Mutating an antibody against a DUF2188 protein

The target was a DUF2188 domain-containing protein from Arthrobacter crystallopoietes.

Target sequence: MGIKPIIETYCENGIWKSRRQDSQQIFASGGTRDQAIALGRAAARNTGAEHIVMDAEGRISERRSLPSRRAHGAAGAEPALSAG

Starting antibody Fv, numbered sequentially along each chain: VH: QVQLQESGPGLVKPSETLSLTCTVSGGSIDDALANWGWIRQPPGKGLEWIGSIAGSGNTSYNPSLKSRVTISVDTSKNQFSLKMNSMTAADTAVYYCARSSLRLSFDGGGSVENYFHYWGQGTLVTVSS VL: QSALTQPPSVSGAPGQRVAISCTGSSAYISSSNFVHWYQQLPRTAPKLLIYGNSKRASGVPDRFSGSQSGTSASLVITGLQPEDEADYFCQSLDLETGISVFGTGTKVTVL

Modelled complex:
């Protein structure tokens, strides 16, 4: 049983990148901000990870946990998104 | 380049469990942009997605098969596997393993695509007494 | 019953144009998701043909083209050749559930 994995999308020297937080392994690079965020979010969903977007100063500007389903017979709740 | 190879028995008795393994070479199974799928095709019929798994172990399954299917990954061996319980004659099919890839679409400004680019050669599994 | 429906067969003479439709609900075909196409020659694994609605995979001739509009996608083969006789499948993914679906399949016959 481990800590929920995190994928980070950030901008470094004008280039948007996504990496695994635990290993710091960059697995995607390039695209516009919105494109990089979309890919990082899809990768996070794919791997069961939380997705964090960082601004140019390295601060968290967006955080997304695994989707919470609407409460229509939902299985166990995921934590709500946090501001940071 | 990524290559995939299915292995497992070609004959399974009714009510028994099918167990197949896919060996991945030329790439890491733990790629965050990759998803590893099982697809089957009964003779003369179409393709049916069974399920997919990421290197993290996160799975998705065809709802019609979900109650009897388990897909697992072994990152140390660069392999992923399919178990399917309670096999019947209707489960006779060619079974393929495949890699799907998440990719940015540059048309329409940041949409994400997911398609099966690499396929194994397939293995016929016959369910017969 | 697949969520993506294709005609069972289409045919054409060499040099002609054929089109294959793929229709589904907005969960599988919309402006927000993409349709991919696979060619399956007899006794072989499927091969990616078109991805992202309209982009040809490496090595695919430009006589193959794809498009999407509304809840429908189309694969068009112009200049039909005998080697195009195969089964063709569309495929999409429900982005909310992660469920992938192949279309019912279309046999292309070259007369």
């Amino acid at each position: 049983m481990g800590i929920k994995p995190i994928i980070e999308t950030y901008c470094e020297n004008g280039i948007w990148k996504s990496r695994r937080q635990d290993s710091q392994q960059i697995f995607a690079s390039g695209g516009t901000r919105d494109q990089a965020i979309a890919l990082g979010r899809a990768a996070a969903r794919n791997t069961g990870a939380e997705h964090i977007v960082m601004d140019a100063e390295g601060r968290i500007s967006e955080r997304r946990s695994l989707p919470s389903r609407r409460a229509h017979g939902a299985a166990g709740a995921e934590p709500a998104l946090s501001a940071g | 380049q990524v290559q995939l190879q299915e292995s497992g028995p070609g004959l399974v008795k009714p009510s028994e469990t099918l167990s197949l393994t896919c060996t991945v070479s030329g790439g890491s199974i733990d790629d965050a942009l990759a998803n590893w799928g099982w697809i089957r095709q009964p003779p003369g019929k179409g393709l049916e997605w069974i399920g997919s798994i990421a290197g993290s172990g996160n799975t998705s399954y065809n709802p019609s098969l979900k109650s009897r299917v388990t897909i697992s990954v072994d990152t140390s061996k660069n392999q992923f596997s399919l178990k399917m319980n309670s096999m019947t004659a209707a489960d006779t099919a060619v079974y393929y393993c495949a890699r799907s890839s998440l990719r940015l679409s540059f048309d329409g400004g940041g949409s994400v695509e997911n398609y099966f680019h690499y396929w194994g050669q397939g293995t016929l599994v016959t369910v017969s007494s | 019953q697949s969520a993506l429906t294709q005609p069972p067969s289409v045919s054409g003479a060499p040099g002609q144009r054929v089109a294959i439709s793929c229709t589904g609900s907005s969960a599988y075909i919309s402006s927000s998701n993409f349709v991919h196409w696979y060619q399956q020659l007899p006794r072989t694994a499927p091969k990616l043909l078109i991805y992202g609605n309209s982009k040809r995979a490496s090595g695919v001739p430009d006589r193959f083209s794809g498009s999407q509009s509304g809840t429908s996608a189309s694969l068009v083969i112009t200049g039909l050749q005998p080697e195009d006789e195969a089964d063709y499948f569309c495929q999409s993914l429900d982005l909310e559930t992660g469920i992938s679906v192949f279309g019912t399949g279309t046999k292309v016959t070259v007369l």

All structures and binding effects described here were computed, and none were measured.

The first round tried heavy-chain N35->F/F106->Y. N35 hydrogen-bonded to target N46, while F106 grazed target Q35. The predicted effect was negative, so the starting design remained the running best. The variant could not be placed reliably on the target, perhaps because phenylalanine cannot replace asparagine's side-chain hydrogen bond.

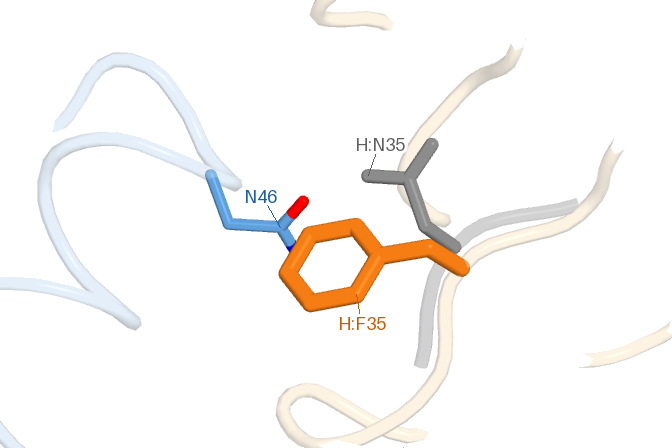
Heavy-chain N35->F near target N46, overlaid on the earlier pose, with the old side chain gray, the new one orange and the target blue. Only one of the repeated predictions is pictured each time, with dashes for its possible hydrogen bonds; a bond that most other predictions lack is treated as absent in the text.

Round two paired heavy-chain V112->I / light-chain L93->Y. V112 rested against A38, L39 and A42 of the target's helix, and L93 had no consistent contact. Predicted affinity increased, and both mutations were kept. In a shifted pose, I112 touched target L39 and A42, while Y93 found no steady partner. A larger aliphatic group may suit this hydrophobic patch, though neither mutation was tested alone.

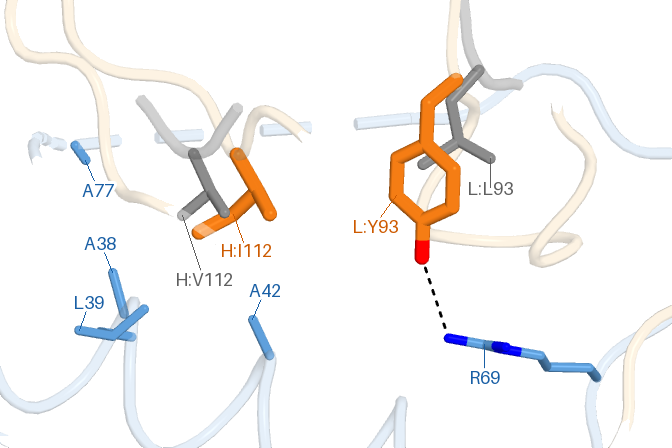
Heavy-chain V112->I / light-chain L93->Y with target A38, L39 and A42.

Next came heavy-chain A54->P/S56->L / light-chain L95->E. A54 touched target N46 and T47, S56 hydrogen-bonded to T47's backbone, and L95 lay against target A42 and R45. The set was predicted to be very damaging and was dropped. E95 formed a salt bridge with R45 and P54 kept its neighbors, but L56 only brushed T47. Losing serine's hydrogen bond, plus two others nearby, probably outweighed the new charge pair.

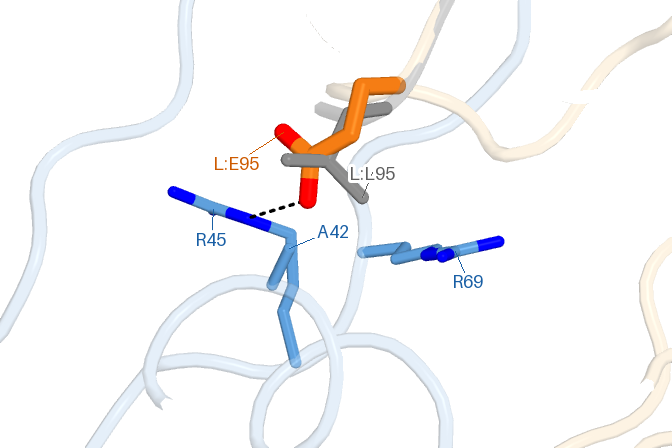
Light-chain L95->E with target A42, R45 and R69.

Round four tested heavy-chain I112->D / light-chain G98->F. I112 covered target L39 and A42, while G98 had no regular partner. Predicted affinity decreased sharply against the running best. No dependable pose emerged, but burying a charged aspartate against hydrophobic residues would plausibly be costly.

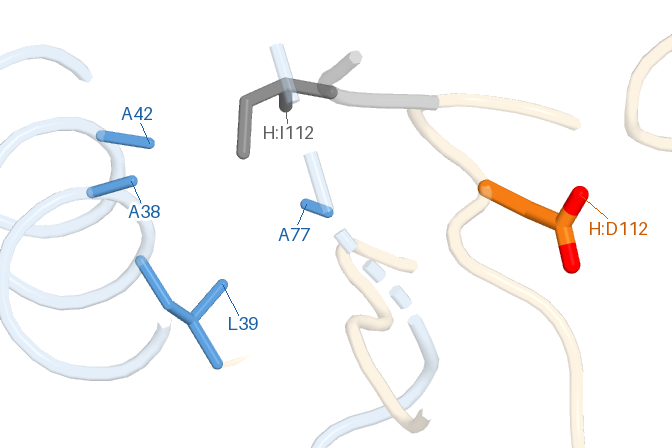
Heavy-chain I112->D overlaid on the earlier pose, with target A38, L39 and A42.

In round five, the mutations were heavy-chain A32->Y/S60->Q. A32 sat against target F27 and bonded through its backbone to target N46; S60 made no steady contact. The predicted effect was strongly negative. Q60 gained hydrogen bonds to N46, but Y32 traded both old contacts for target R20, and heavy-chain L33 and A34 each lost a contact. The bulky ring may have displaced their loop.

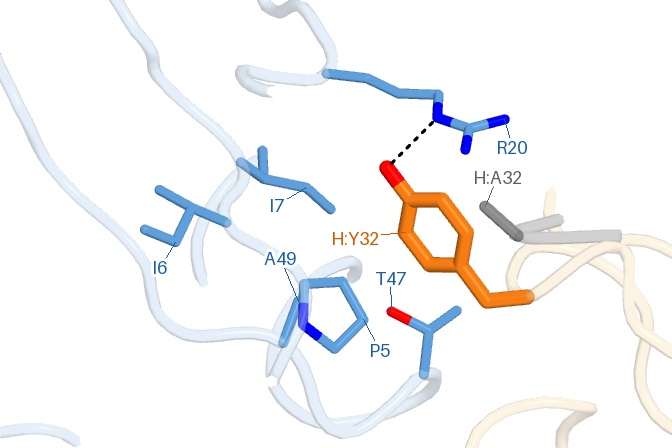
Heavy-chain A32->Y with target I7, R20 and T47.

Round six made one change, heavy-chain L33->Y, at a leucine nestled among target F27, L39 and A43. It was predicted to be severely damaging. The model settled on no trustworthy arrangement, possibly because this hydrophobic niche cannot hold a longer, polar-tipped ring.

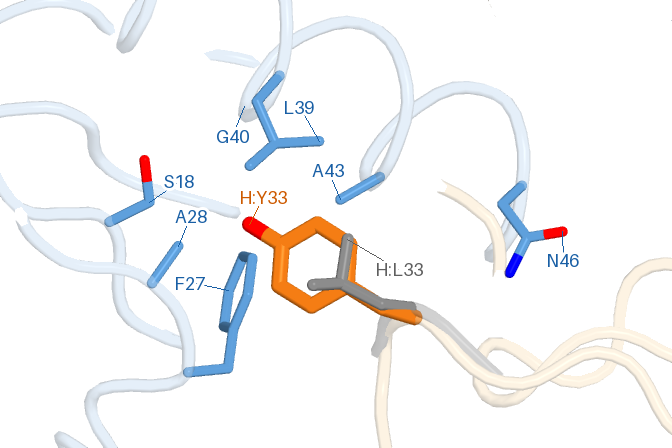
Heavy-chain L33->Y overlaid on the earlier pose, with target F27, L39 and A43.

Round seven tried light-chain G98->R, at a glycine with no lasting target contact. The predicted effect was positive, making this the running best. The pose adjusted and R98 lay against target R45. Both are positively charged, so any direct benefit presumably came from contact between their long side chains.

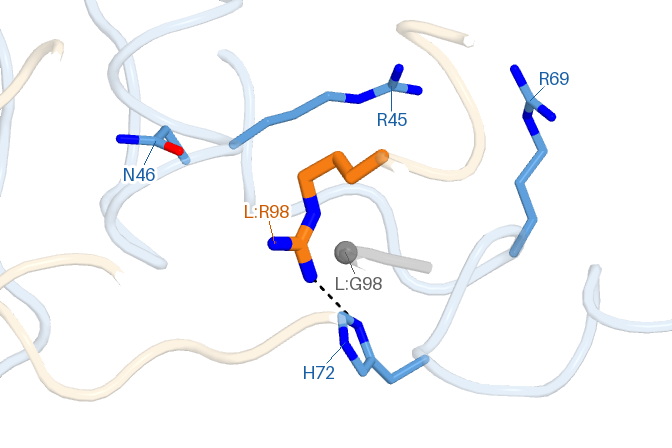
Light-chain G98->R with target R45, N46 and R69.

Heavy-chain A32->G/F106->W / light-chain V101->A followed. A32 contacted target F27 and N46, F106 skimmed target G31 and Q35, and V101 had no stable contact. Predicted affinity decreased greatly. G32 kept the backbone bond to N46 but lost F27, while W106 and A101 added nothing firm. Alanine's methyl group may matter for both packing and loop stiffness.

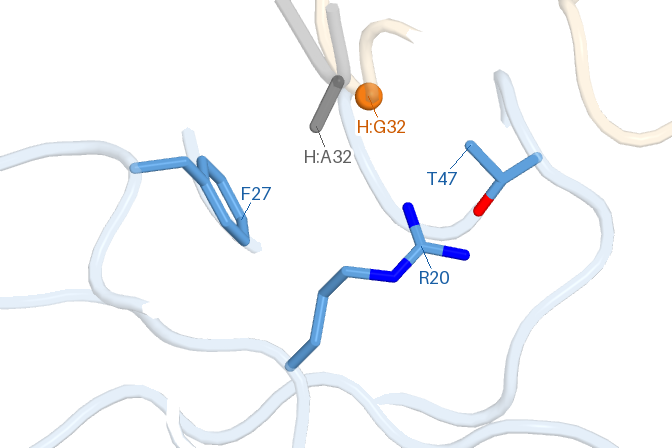
Heavy-chain A32->G with target R20, F27 and T47.

Round nine tested heavy-chain S56->I alone. The serine touched target T47 and hydrogen-bonded to its backbone. This was predicted to be damaging, and serine stayed. I56 held no steady contact in the altered pose, suggesting that this site suits a small hydrogen-bonding residue better than a hydrophobic one.

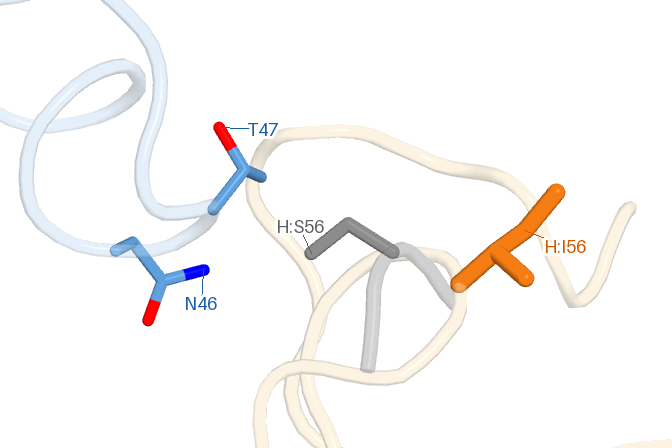
Heavy-chain S56->I with target N46 and T47.

Round ten combined heavy-chain L104->I / light-chain Y28->N/R98->G. L104 touched target Q35 and L39, Y28 had no consistent partner, and R98 leaned on target R45. The combination was predicted to be advantageous and became the running best, undoing round seven. I104 kept both contacts and added target G31, N28 remained unengaged, and G98 grazed target R69. As the pose shifted, heavy-chain N58 gained packing and a hydrogen bond with R69. This broader footprint may explain the gain, which cannot be assigned to one mutation.

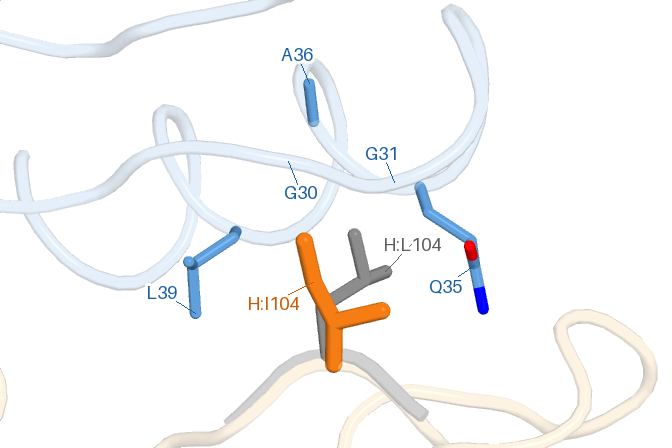
Heavy-chain L104->I with target G31, Q35 and L39.

Round eleven introduced heavy-chain A54->L/S56->T / light-chain G98->E. A54 touched target N46, S56 bonded to N46's backbone and touched target T47, and G98 brushed target R69. The predicted effect was strongly negative. With no reliable pose, the cause was unclear, although crowding around N46 was one possibility.

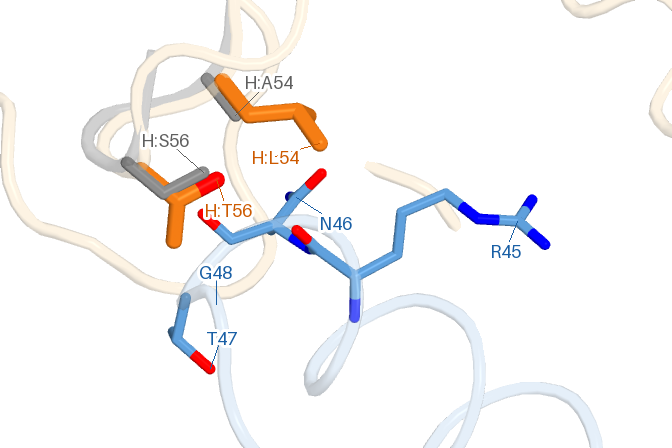
Heavy-chain A54->L/S56->T overlaid on the earlier pose, with target N46 and T47.

Heavy-chain T59->I/G109->N came next. T59 lightly touched target R69 and R70, as G109 did target Q35. Predicted affinity decreased. I59 reached target A71, N109 had no steady contact, and the light chain gained contacts with target R45. However, heavy-chain I104 lost target L39 and heavy-chain I112 lost target A38, so weaker helix packing may have been the cost.

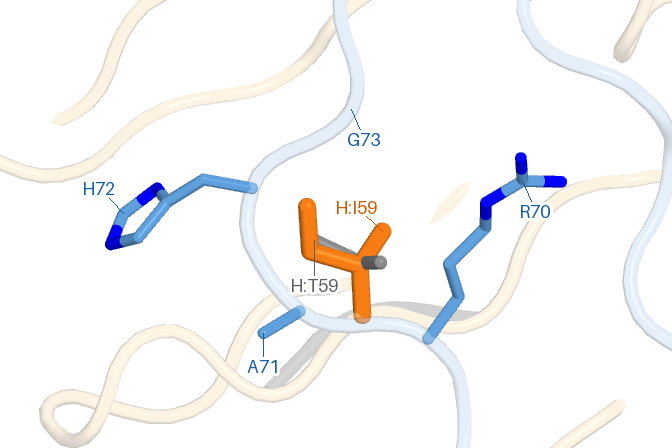
Heavy-chain T59->I with target R70, A71 and H72.

Round thirteen tried heavy-chain A32->P/T59->P/I112->S. A32 contacted target F27 and N46, T59 skimmed target R69 and R70, and I112 covered target A38 and L39. The trio was predicted to be highly damaging. P32 kept its contacts and added target R20, and P59 still grazed R69, but S112 let go of the helix. That lost hydrophobic contact likely contributed, as may heavy-chain N58's separation from R69.

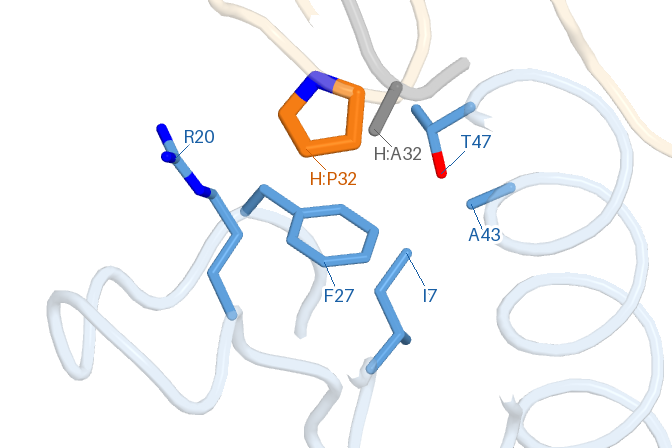
Heavy-chain A32->P with target R20, F27 and T47.

In round fourteen, heavy-chain A32->D/I104->F replaced the alanine beside target F27 and N46 and the isoleucine on target G31, Q35 and L39. Predicted affinity decreased steeply. D32 gained a salt bridge to target R20, while F104 touched Q35 and target A38 but left G31 and L39. A poorly fitting ring or a partly buried charge could have been responsible.

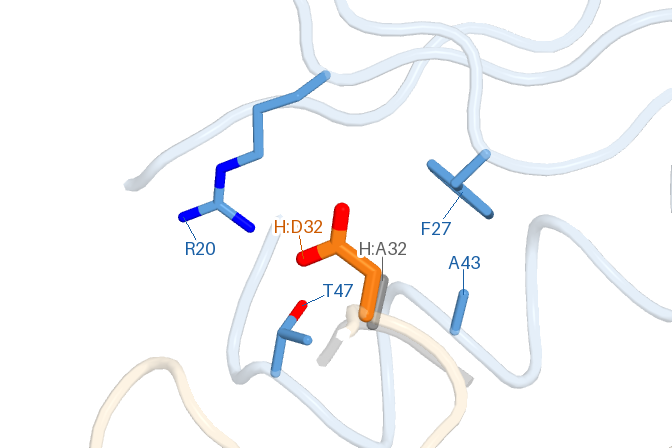
Heavy-chain A32->D with target R20, F27 and T47.

Round fifteen brought heavy-chain N35->F/N58->L/T59->V. N35 bonded to target N46, N58 touched target R45 and bonded to target S68 and R69, and T59 grazed target R69 and R70. The predicted effect was very negative. F35 and L58 merely rested on N46 and R45 respectively, V59 stayed peripheral, and heavy-chain A34 lost its bond to N46. Hydrophobic contact apparently could not replace the amides' hydrogen bonds.

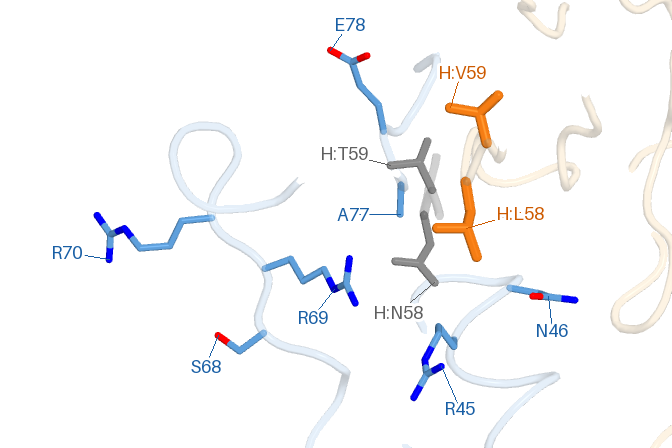
Heavy-chain N58->L/T59->V with target R45, S68, R69 and R70.

Then came heavy-chain L33->I / light-chain G98->I. L33 bridged target F27 and L39, while G98 just reached target R69. The pair was predicted to be very damaging. I98 met target R45, but I33 retained only F27. Isoleucine branches closer to the backbone than leucine, which may have kept it from spanning both residues.

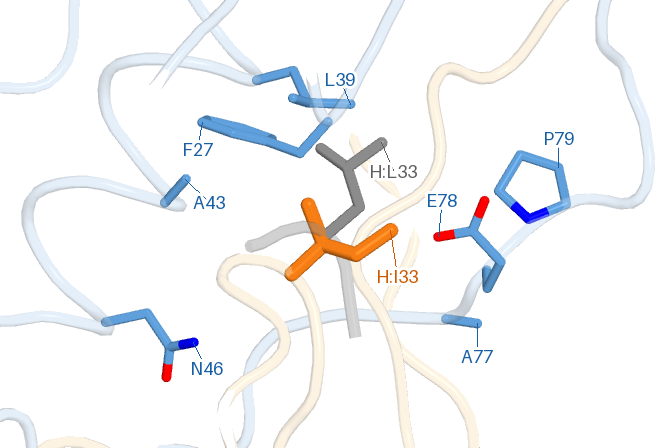
Heavy-chain L33->I with target F27, L39 and A43.

Round seventeen tested heavy-chain L33->S/G108->S / light-chain E96->N. L33 lay on target F27 and L39, G108 brushed target Q35, and E96 skimmed target R45 and R69. Predicted affinity decreased markedly. No convincing pose was found; serine was probably too small and polar to stand in for the leucine.

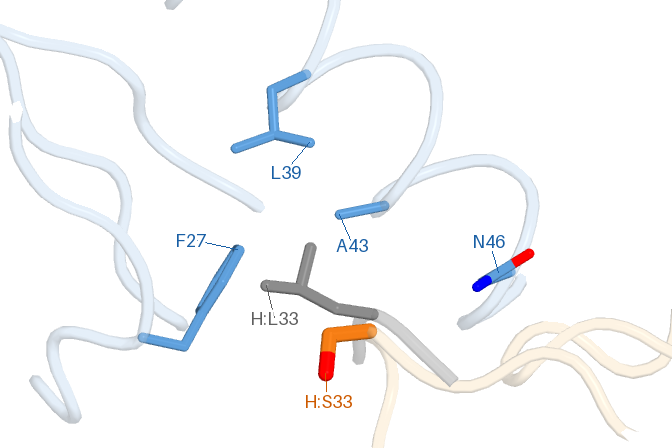
Heavy-chain L33->S overlaid on the earlier pose, with target F27 and L39.

Round eighteen tried heavy-chain L102->I/R103->N. L102 pressed on target A42, and R103 grazed target L39. The predicted effect was strongly negative. I102 moved to target N46 and N103 had no regular contact, while heavy-chain N58 lost target R69 and heavy-chain I104 lost target Q35. The altered loop may have seated the antibody less favorably.

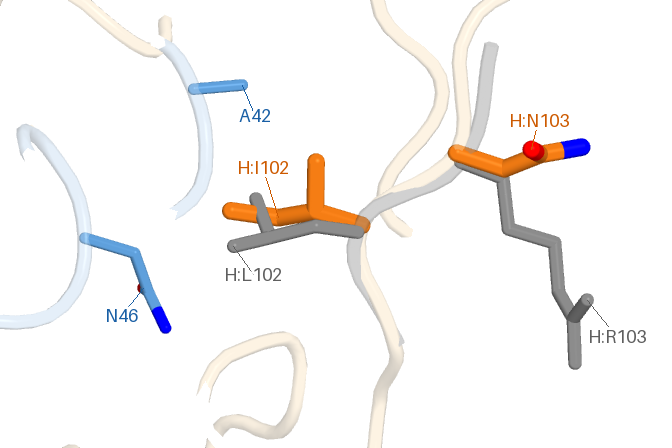
Heavy-chain L102->I/R103->N with target A42 and N46.

The best design overall came from round ten, carrying heavy-chain L104->I/V112->I / light-chain Y28->N/L93->Y. Its predicted affinity increased greatly over the start, and its interface was modelled with moderate confidence.

Final sequence: VH: QVQLQESGPGLVKPSETLSLTCTVSGGSIDDALANWGWIRQPPGKGLEWIGSIAGSGNTSYNPSLKSRVTISVDTSKNQFSLKMNSMTAADTAVYYCARSSLRISFDGGGSIENYFHYWGQGTLVTVSS VL: QSALTQPPSVSGAPGQRVAISCTGSSANISSSNFVHWYQQLPRTAPKLLIYGNSKRASGVPDRFSGSQSGTSASLVITGLQPEDEADYFCQSYDLETGISVFGTGTKVTVL

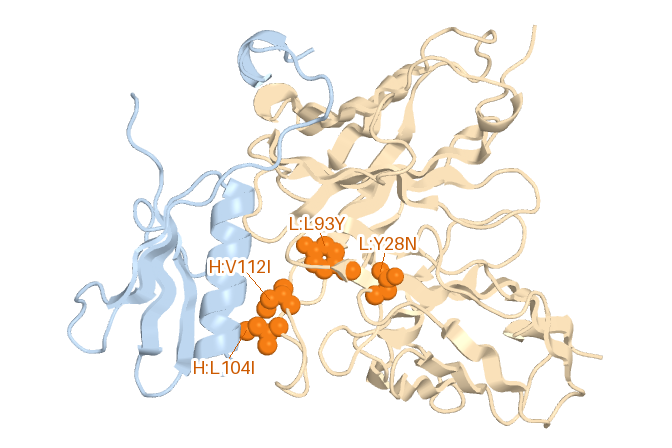
The final complex, with the target pale blue, the antibody pale orange and side chains that differ from the start as orange spheres.

The predictions favored a binder that covered the target's hydrophobic patch with well-fitted aliphatic side chains. On the heavy chain, L33 spanned target F27 and L39, A32 sat against F27, and L102, I104 and I112 lined the target's helix from Q35 to A42. Shape seemed to matter as much as hydrophobicity, since leucine-to-isoleucine swaps accompanied a gain at 104 but large losses at 33 and 102.

They also favored compact hydrogen-bonding partners around target N46, supplied by heavy-chain N35, S56 and the backbones of A32 and A34, with a small A54 alongside. Heavy-chain N58 and S60 extended this polar network to the target loop at S68 and R69. The light chain made no firm contact in the final model.

The predictions argued against replacing heavy-chain A32 or L33, putting polar residues at heavy-chain 112, or making heavy-chain 35, 56 or 58 hydrophobic, though only L33->Y and S56->I were tested alone. New salt bridges to target R20 or R45 did not rescue variants that gave up existing packing or hydrogen bonds.